# A minibinder against a YbaK domain protein

The target is a YbaK/aminoacyl-tRNA synthetase-associated domain-containing protein from the Terrabacteria group.

Target sequence: MVIRISEELNKLEINYEIMDIDPKYSDTKEFCEKYSINPENAINSLLITSKNAIPKYVMTVIQATRRIDVNHKLKNLTGFKRLSFADSEKTKNITGMELGAVTPFGLQEMNISLYVDAPIMNLDYIILGGGVRSQKIKTTPEIFKKIQYCLISDISQ

Starting binder, 64 residues: MTKNDILFALGLFVSQGKMTKEEYEEIEEALLDEIDEVDEFMEWLKENFPDIYDMVVKYEKENS

This is the structural model for those sequences.
Amino acid sequence: MVIRISEELNKLEINYEIMDIDPKYSDTKEFCEKYSINPENAINSLLITSKNAIPKYVMTVIQATRRIDVNHKLKNLTGFKRLSFADSEKTKNITGMELGAVTPFGLQEMNISLYVDAPIMNLDYIILGGGVRSQKIKTTPEIFKKIQYCLISDISQ
Amino acid sequence: MTKNDILFALGLFVSQGKMTKEEYEEIEEALLDEIDEVDEFMEWLKENFPDIYDMVVKYEKENS
């Protein structure tokens, strides 16, 4: 199911801008190059699975210039014995979001915890996926303080 | 280049649809369960999944 992201953002009274983009450049690296965006302000949202018989899922949020410490920090925080990345089809089936356009918003009804890398909170602005490949959302990291299912933590290398 | 570096790159690629689920699962198993040494894993990757090997090498060069 695709989440109506603007309705959630408006309900939270968060200032944001929708950026219409060419879907050809929706993946974060190509987006930054095409639109002259500082990669430190561009955000990847990645779905993580526990690889159990009954898998659990968490969403992680990281700057394009950083890497998640999957096998130490995130494993310890989640308590999962084994972590893996969800493929694009699984991510779409769980979140309703298009390939390469995943956003951390609208996950409360899906009972998916959100882990946000702590350095993001020092940024003046962030740009992240808009749920569809033709859109990005520009907003501030203060949005993560308003999301109840969010944990701001040190998850990067 | 560490196993975490490679694991993250692979995770990014599969979440972007740049490799299949089946490729990702086989490569992830090799990286985490079958081959202890990173250099040996990269040789295995080059022989068995050369396009994905090239993607990993390019990503690491661009993000070093």
């Amino acid at each position: 199911m695709v989440i109506r992201i603007s309705e959630e953002l408006n309900k939270l009274e968060i200032n944001y801008e929708i950026m219409d983009i060419d879907p050809k450049y929706s993946d974060t690296k190509e987006f930054c190059e095409k639109y002259s965006i500082n990669p430190e302000n561009a955000i990847n949202s990645l779905l993580i699975t526990s690889k159990n018989a009954i898998p659990k899922y968490v969403m992680t949020v990281i700057q394009a210039t950083r890497r998640i410490d999957v096998n130490h920090k995130l494993k310890n925080l989640t308590g999962f014995k084994r972590l893996s990345f969800a493929d694009s089809e699984k991510t779409k089936n769980i979140t309703g979001m298009e390939l390469g356009a995943v956003t951390p918003f609208g996950l409360q009804e899906m009972n998916i915890s959100l882990y946000v890398d702590a350095p993001i909170m020092n940024l003046d602005y962030i740009i992240l996926g808009g749920g569809v490949r033709s859109q990005k959302i520009k907003t501030t990291p203060e949005i993560f303080k308003k999301i109840q299912y969010c944990l701001i933590s040190d998850i990067s290398q | 280049m560490t196993k975490n570096d490679i694991l993250f790159a692979l995770g990014l690629f599969v979440s972007q649809g740049k490799m299949t689920k089946e490729e990702y699962e086989e490569i992830e198993e090799a990286l985490l369960d079958e081959i202890d040494e990173v250099d040996e894993f990269m040789e295995w990757l080059k022989e068995n999944f050369p396009d994905i090997y090239d993607m990993v090498v390019k990503y690491e060069k661009e993000n070093s």

All structures and binding changes here are computed predictions, not laboratory measurements.

## Helix 4 and helix 1

The first variant changes Y to K at position 59, in the binder's helix 4, where the tyrosine only grazes the target's R67. Predicted affinity falls, and the starting design stays. The complex can no longer be modelled reliably. A positive charge near R67 may be unwelcome, or the ring may help hold the binder's own fold.

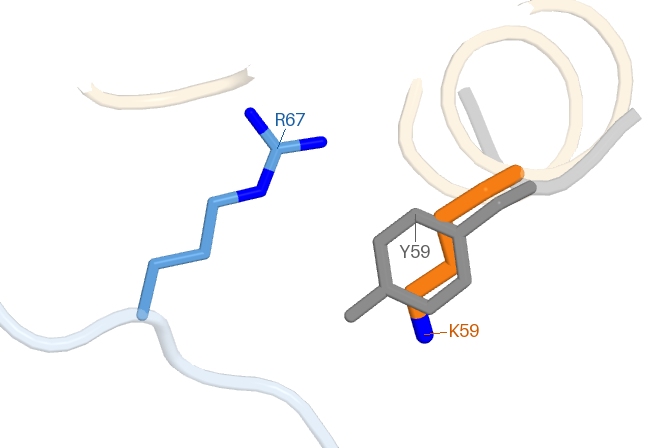
Y to K at position 59 beside the target's R67, with the old side chain gray, the new one orange and the target's residue blue. Each close-up shows one of several predicted models, with close polar atoms joined by dashes; some don't hold up in repeat predictions, and the text doesn't count them.

Next comes S to Q at position 15, in helix 1. The serine makes only glancing contact with the target's L46, A86, S88, L99 and G100. Predicted affinity rises sharply, making this the best design so far. Q15 rests against the target's L46, L47 and T91 and hydrogen-bonds to the backbone of L47 and A86. Glutamine probably fills space that serine leaves empty, while its amide reaches backbone groups that need a polar partner.

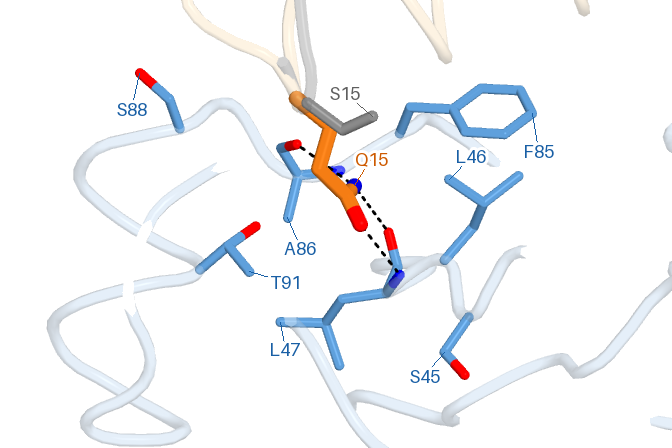
S to Q at position 15, with the target's L46, L47, A86 and T91.

On that design, the next mutation is L to F at position 12, a helix 1 residue that brushes the target's N44 and L46. Predicted affinity drops steeply, so L12 stays. No dependable binding arrangement emerges. The rigid ring may be hard to accommodate in these surroundings, but there are no contacts to confirm this.

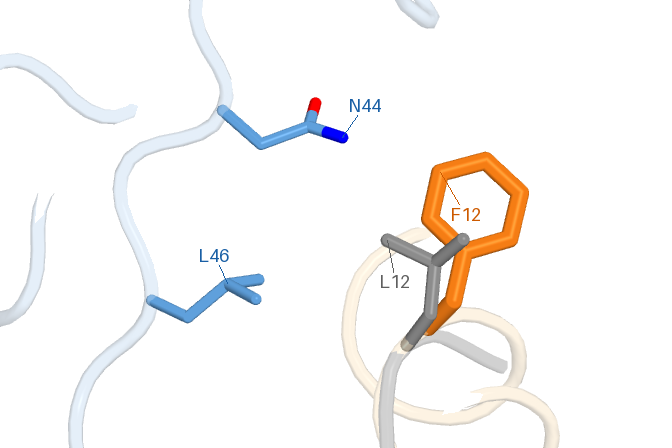
L to F at position 12, laid onto the earlier design's pose, with the target's N44 and L46.

Near the start of helix 1, a variant changes N to A at position 4. The asparagine hydrogen-bonds to the backbone of the target's I68 and V70 and leans on Q157. The result is a large fall in predicted affinity, and N4 is kept. The variant's placement on the target is uncertain. Alanine has no side-chain donor or acceptor, so it likely leaves this end of the helix unfastened from the target's loop.

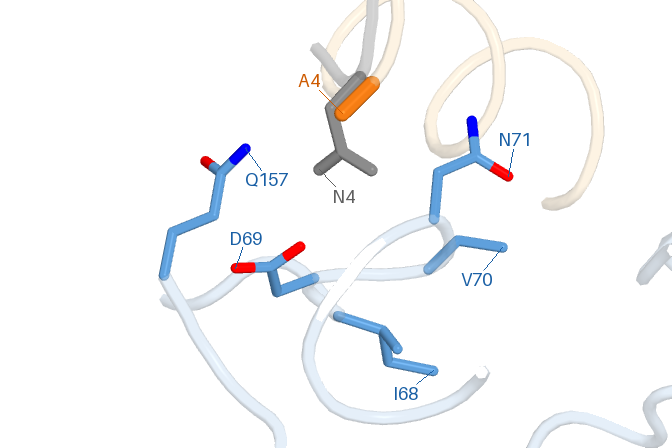
N to A at position 4, laid onto the earlier design's pose, near the target's I68, V70 and Q157.

## Around the target's R82, L46 and F85

In helix 2, E to D at position 29 shortens a side chain that has no lasting contact with the target. Predicted affinity rises, and D29 joins Q15 in the best design so far. The aspartate forms a salt bridge with the target's R82. Since the charge is unchanged, the gain probably comes from geometry, with the shorter, less flexible side chain holding its carboxylate where the arginine can meet it.

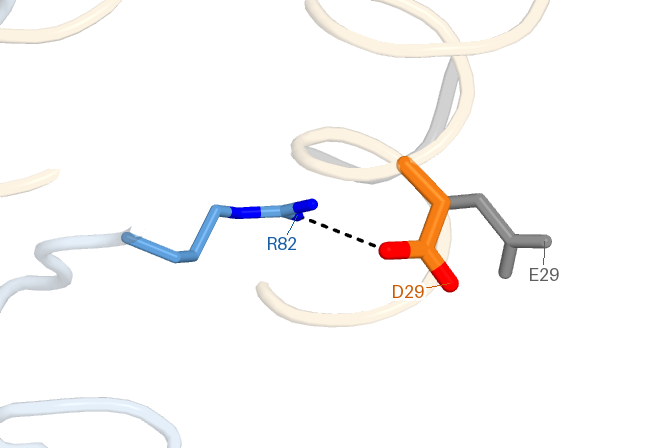
E to D at position 29, with the target's R82.

The following variant changes F to H at position 8, where the helix 1 phenylalanine nestles against the target's L46, R67, I68 and F85. Predicted affinity holds about level, and the mutation is not adopted. H8 keeps R67 and I68, gives up L46 and F85, and adds a hydrogen bond to the I68 backbone. The polar bond seems to offset the lost hydrophobic contact.

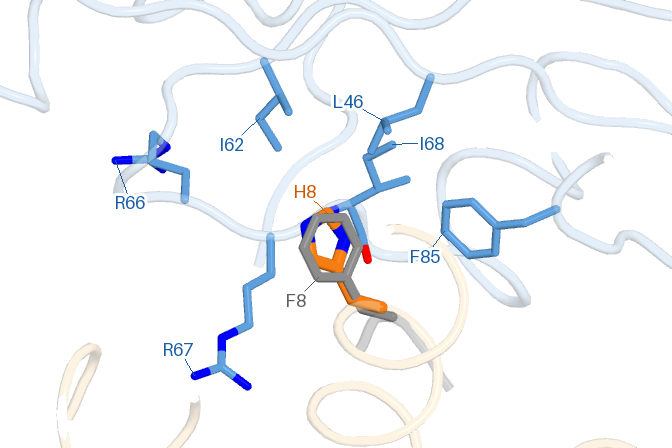
F to H at position 8, among the target's L46, R67, I68 and F85.

L to F at position 12 is now tried with D29 present, in a design whose leucine sits against the target's L46. Predicted affinity again falls a long way, and the leucine remains. F12 also lies against L46, gaining no new partner. Elsewhere, the binder's D5 trades a backbone hydrogen bond to the target's R67 for a bond to Q157, and its E62 loses a salt bridge with the target's K29. The ring may nudge the binder out of position.

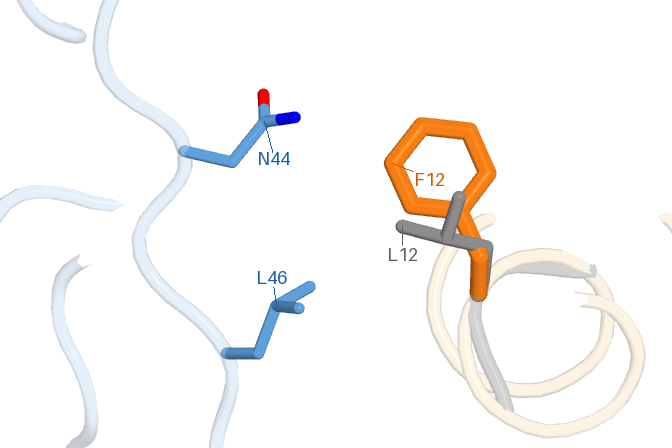
L to F at position 12, next to the target's N44 and L46.

Q to S at position 15 restores the starting residue, replacing the glutamine that contacts the target's L46, L47 and T91 and bonds to the L47 and A86 backbone. Predicted affinity falls heavily, so Q15 stays. Serine merely skims the site, and a new contact between the binder's Q16 and the target's D27 does not compensate. This supports the inference that position 15 needs glutamine's reach.

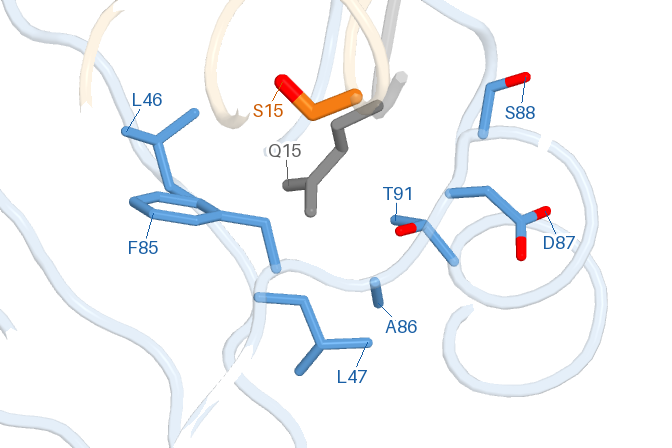
Q to S at position 15, with the target's L46, L47, A86 and T91.

One variant combines L to A at position 7, F to Y at position 8 and G to E at position 17. L7 touches the target's V70, F8 lies against L46, R67, I68 and F85, and G17, in the loop after helix 1, grazes S88 and L99. Predicted affinity is much lower, and none of the three is carried forward.

A7 loses V70, Y8 keeps the phenylalanine's partners, and E17 presses on the target's S88 and L99, hydrogen-bonding to S88. Meanwhile the binder's V14 loses its backbone bond to S88, and its Q15 slips off L46 and L47. That disturbance may explain the fall, though it cannot be assigned to any one mutation.

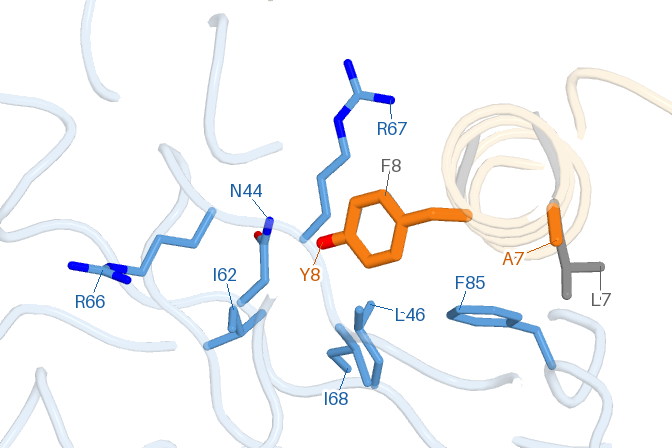
F to Y at position 8 and L to A at position 7, with the target's L46, R67, I68 and F85.

Another combination is F to H at position 8, L to F at position 12 and M to I at position 19. F8 contacts the target's L46, R67, I68 and F85, L12 contacts L46, and M19, in the loop, has no consistent target partner. Predicted affinity rises, and all three mutations enter the best design so far.

H8 touches the target's R67, I68 and F85 and bonds to the I68 backbone. F12 lightly meets N44, L46 and F85, while I19 still has no stable contact. The binder's Q16 gains a hydrogen bond to the backbone of the target's G100. Alone, H8 is neutral and F12 is very costly, so the mutations appear to depend on one another, or I19 helps indirectly. The contacts do not settle which.

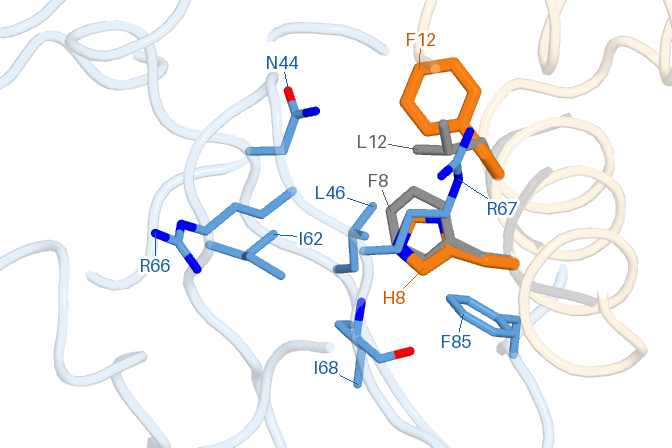
F to H at position 8 and L to F at position 12, with the target's N44, L46, R67, I68 and F85.

## Helix 2 and the turn out of helix 1

E to D at position 28 alters a helix 2 glutamate that forms a salt bridge with the target's K51 and a hydrogen bond with S84. Predicted affinity falls, and E28 is retained. D28 turns to the target's R82, leaving the binder's D29 to pick up K51, and both position 28 and the binder's Y24 lose their hydrogen bonds to S84. The same shortening that helps at position 29 probably leaves this carboxylate unable to span K51 and S84.

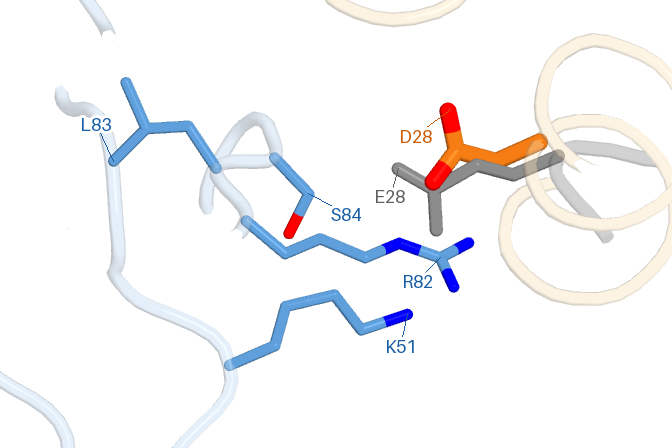
E to D at position 28, with the target's K51, R82 and S84.

The next variant carries L to S at position 7, Q to V at position 15 and E to Q at position 28. L7 rests on the target's V70, Q15 bonds to the L47 and A86 backbone, and E28 pairs with K51 and S84. A steep fall in predicted affinity follows, and the variant is set aside. Its binding mode is unresolved. It removes a hydrophobic side chain, a hydrogen-bonding amide and a charge together, and any of these losses could contribute.

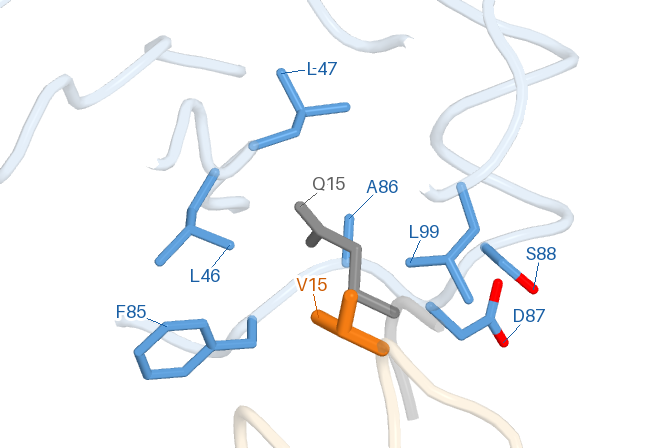
Q to V at position 15, with the target's L46, L47 and A86.

At the end of helix 1, three neighbours change: V to L at position 14, Q to F at position 15 and Q to G at position 16. V14 touches the target's D87 and shares a backbone-to-backbone bond with S88, Q15 bonds to the L47 and A86 backbone, and Q16 to that of G100. Predicted affinity falls drastically, leaving the best design so far unchanged. The model finds no trustworthy placement. Phenylalanine cannot replace the amide's bonds and glycine may loosen the helix, but their effects are not separated.

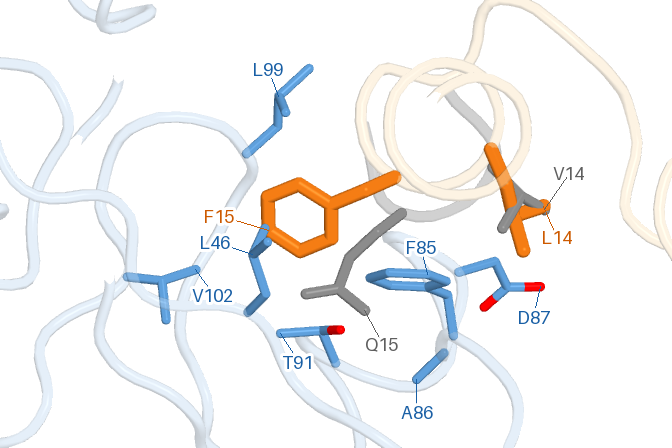
Q to F at position 15 and V to L at position 14, near the target's L46, A86, D87 and T91.

T to S at position 20 changes a loop residue without any persistent target contact. Predicted affinity is essentially unchanged, and T20 stays. Serine does not engage the target either, and it preserves the hydroxyl, so the missing methyl group probably matters little.

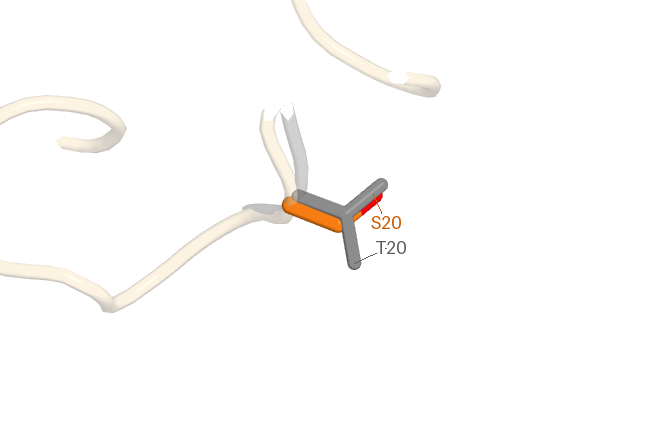
T to S at position 20, with no target residue close enough to draw.

## The face of helix 1 and its flanks

H to Y at position 8 replaces the histidine that touches the target's R67, I68 and F85 and bonds to the I68 backbone. Predicted affinity stays about the same, so H8 remains. Tyrosine loses that bond but reaches the target's L46, apparently another even trade. Because this larger ring is tolerated beside the binder's F12, the earlier gain is unlikely to come simply from histidine making room.

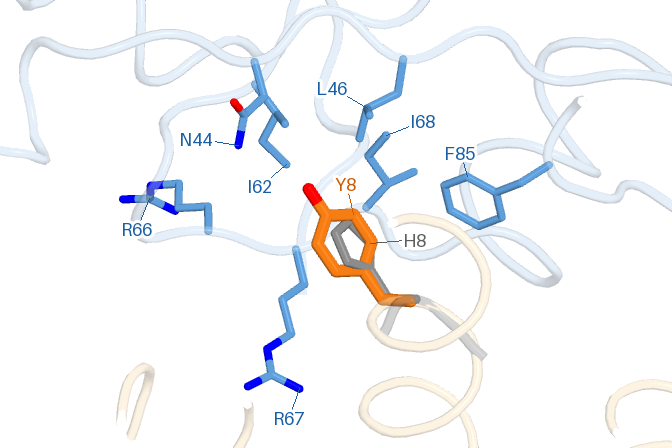
H to Y at position 8, among the target's L46, R67, I68 and F85.

G to W at position 11 puts a large ring in the middle of helix 1, where glycine only just meets the target's F85. Predicted affinity falls sharply, and G11 is kept. W11 contacts the target's F85, A86, D87 and L99, but the binder shifts. Its V14 loses D87 and the backbone bond to S88, and its D5 no longer lies against the target's R67. The helix probably sits too close here to admit such bulk, so the added contacts come at the expense of existing ones.

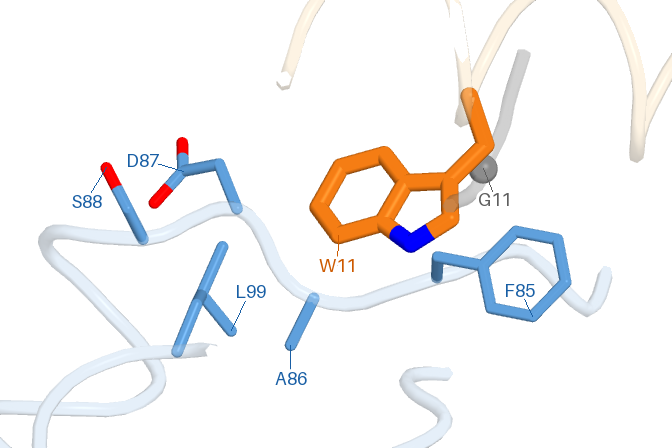
G to W at position 11, with the target's F85, A86, D87 and L99.

A further variant makes Q to A at position 15, E to R at position 28 and E to M at position 62. Q15 bonds to the target's L47 and A86 backbone, E28 pairs with K51 and S84, and E62, in helix 4, forms a salt bridge with K29. Predicted affinity suffers a large fall, and the mutations are dropped. No reliable complex is obtained. Losing the amide, placing a positive charge near K51 and removing the partner of K29 are all plausible causes, with none isolated.

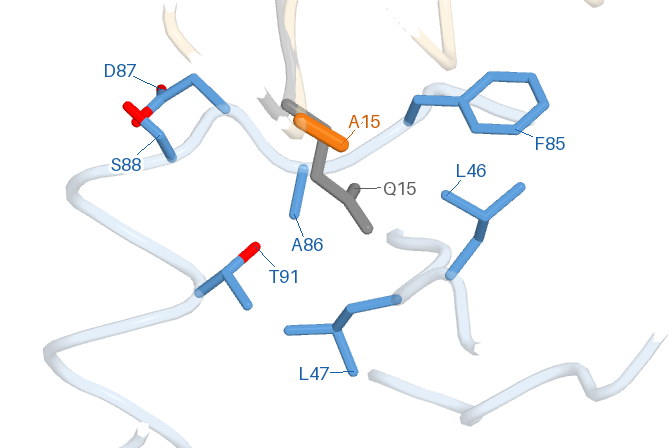
Q to A at position 15, with the target's L46, L47, A86 and T91.

## What this target wants from a binder

The best design overall carries F to H at position 8, L to F at position 12, S to Q at position 15, M to I at position 19 and E to D at position 29. Its predicted affinity is far above that of the start, and its interface is modelled with confidence.

Final sequence: MTKNDILHALGFFVQQGKITKEEYEEIEDALLDEIDEVDEFMEWLKENFPDIYDMVVKYEKENS

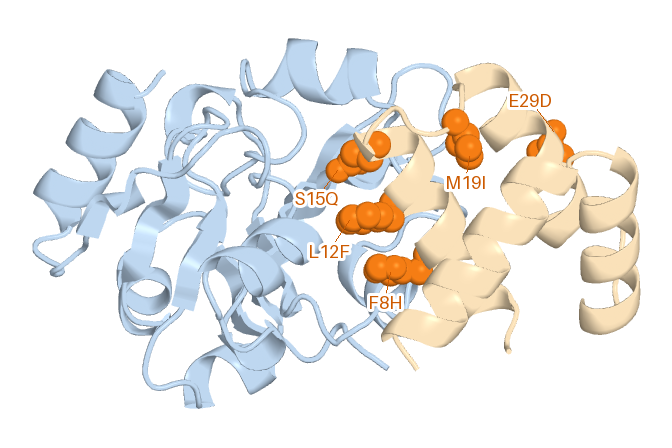
The final complex, with the target pale blue, the binder pale orange and the side chains that differ from the start as orange spheres.

The predictions favor a helix 1 fastened to the target's backbone by an amide near each end: N4 for the target's I68 and V70, and Q15 for its L47 and A86. Between them, the binder's L7 covers the target's V70, and position 8 accepts a ring, with histidine comparable to phenylalanine or tyrosine in the settings tried. Glycine at position 11 appears to let the helix lie close enough for V14 to bond with the backbone of the target's S88.

Around this helix, the predictions favor acidic side chains facing the target's basic ones, with length chosen for each site: glutamate at position 28 for K51 and S84, and aspartate at position 29 for R82. The binder's D5 and E60 also pair with the target's R67, D33 with R82, and E62 with K29, though none is tested alone.

They disfavor shrinking the amides at positions 4 and 15, tryptophan at position 11, aspartate at position 28 and lysine at position 59. Phenylalanine at position 12 is best avoided as a lone change, since its only predicted gain comes in company with H8 and I19.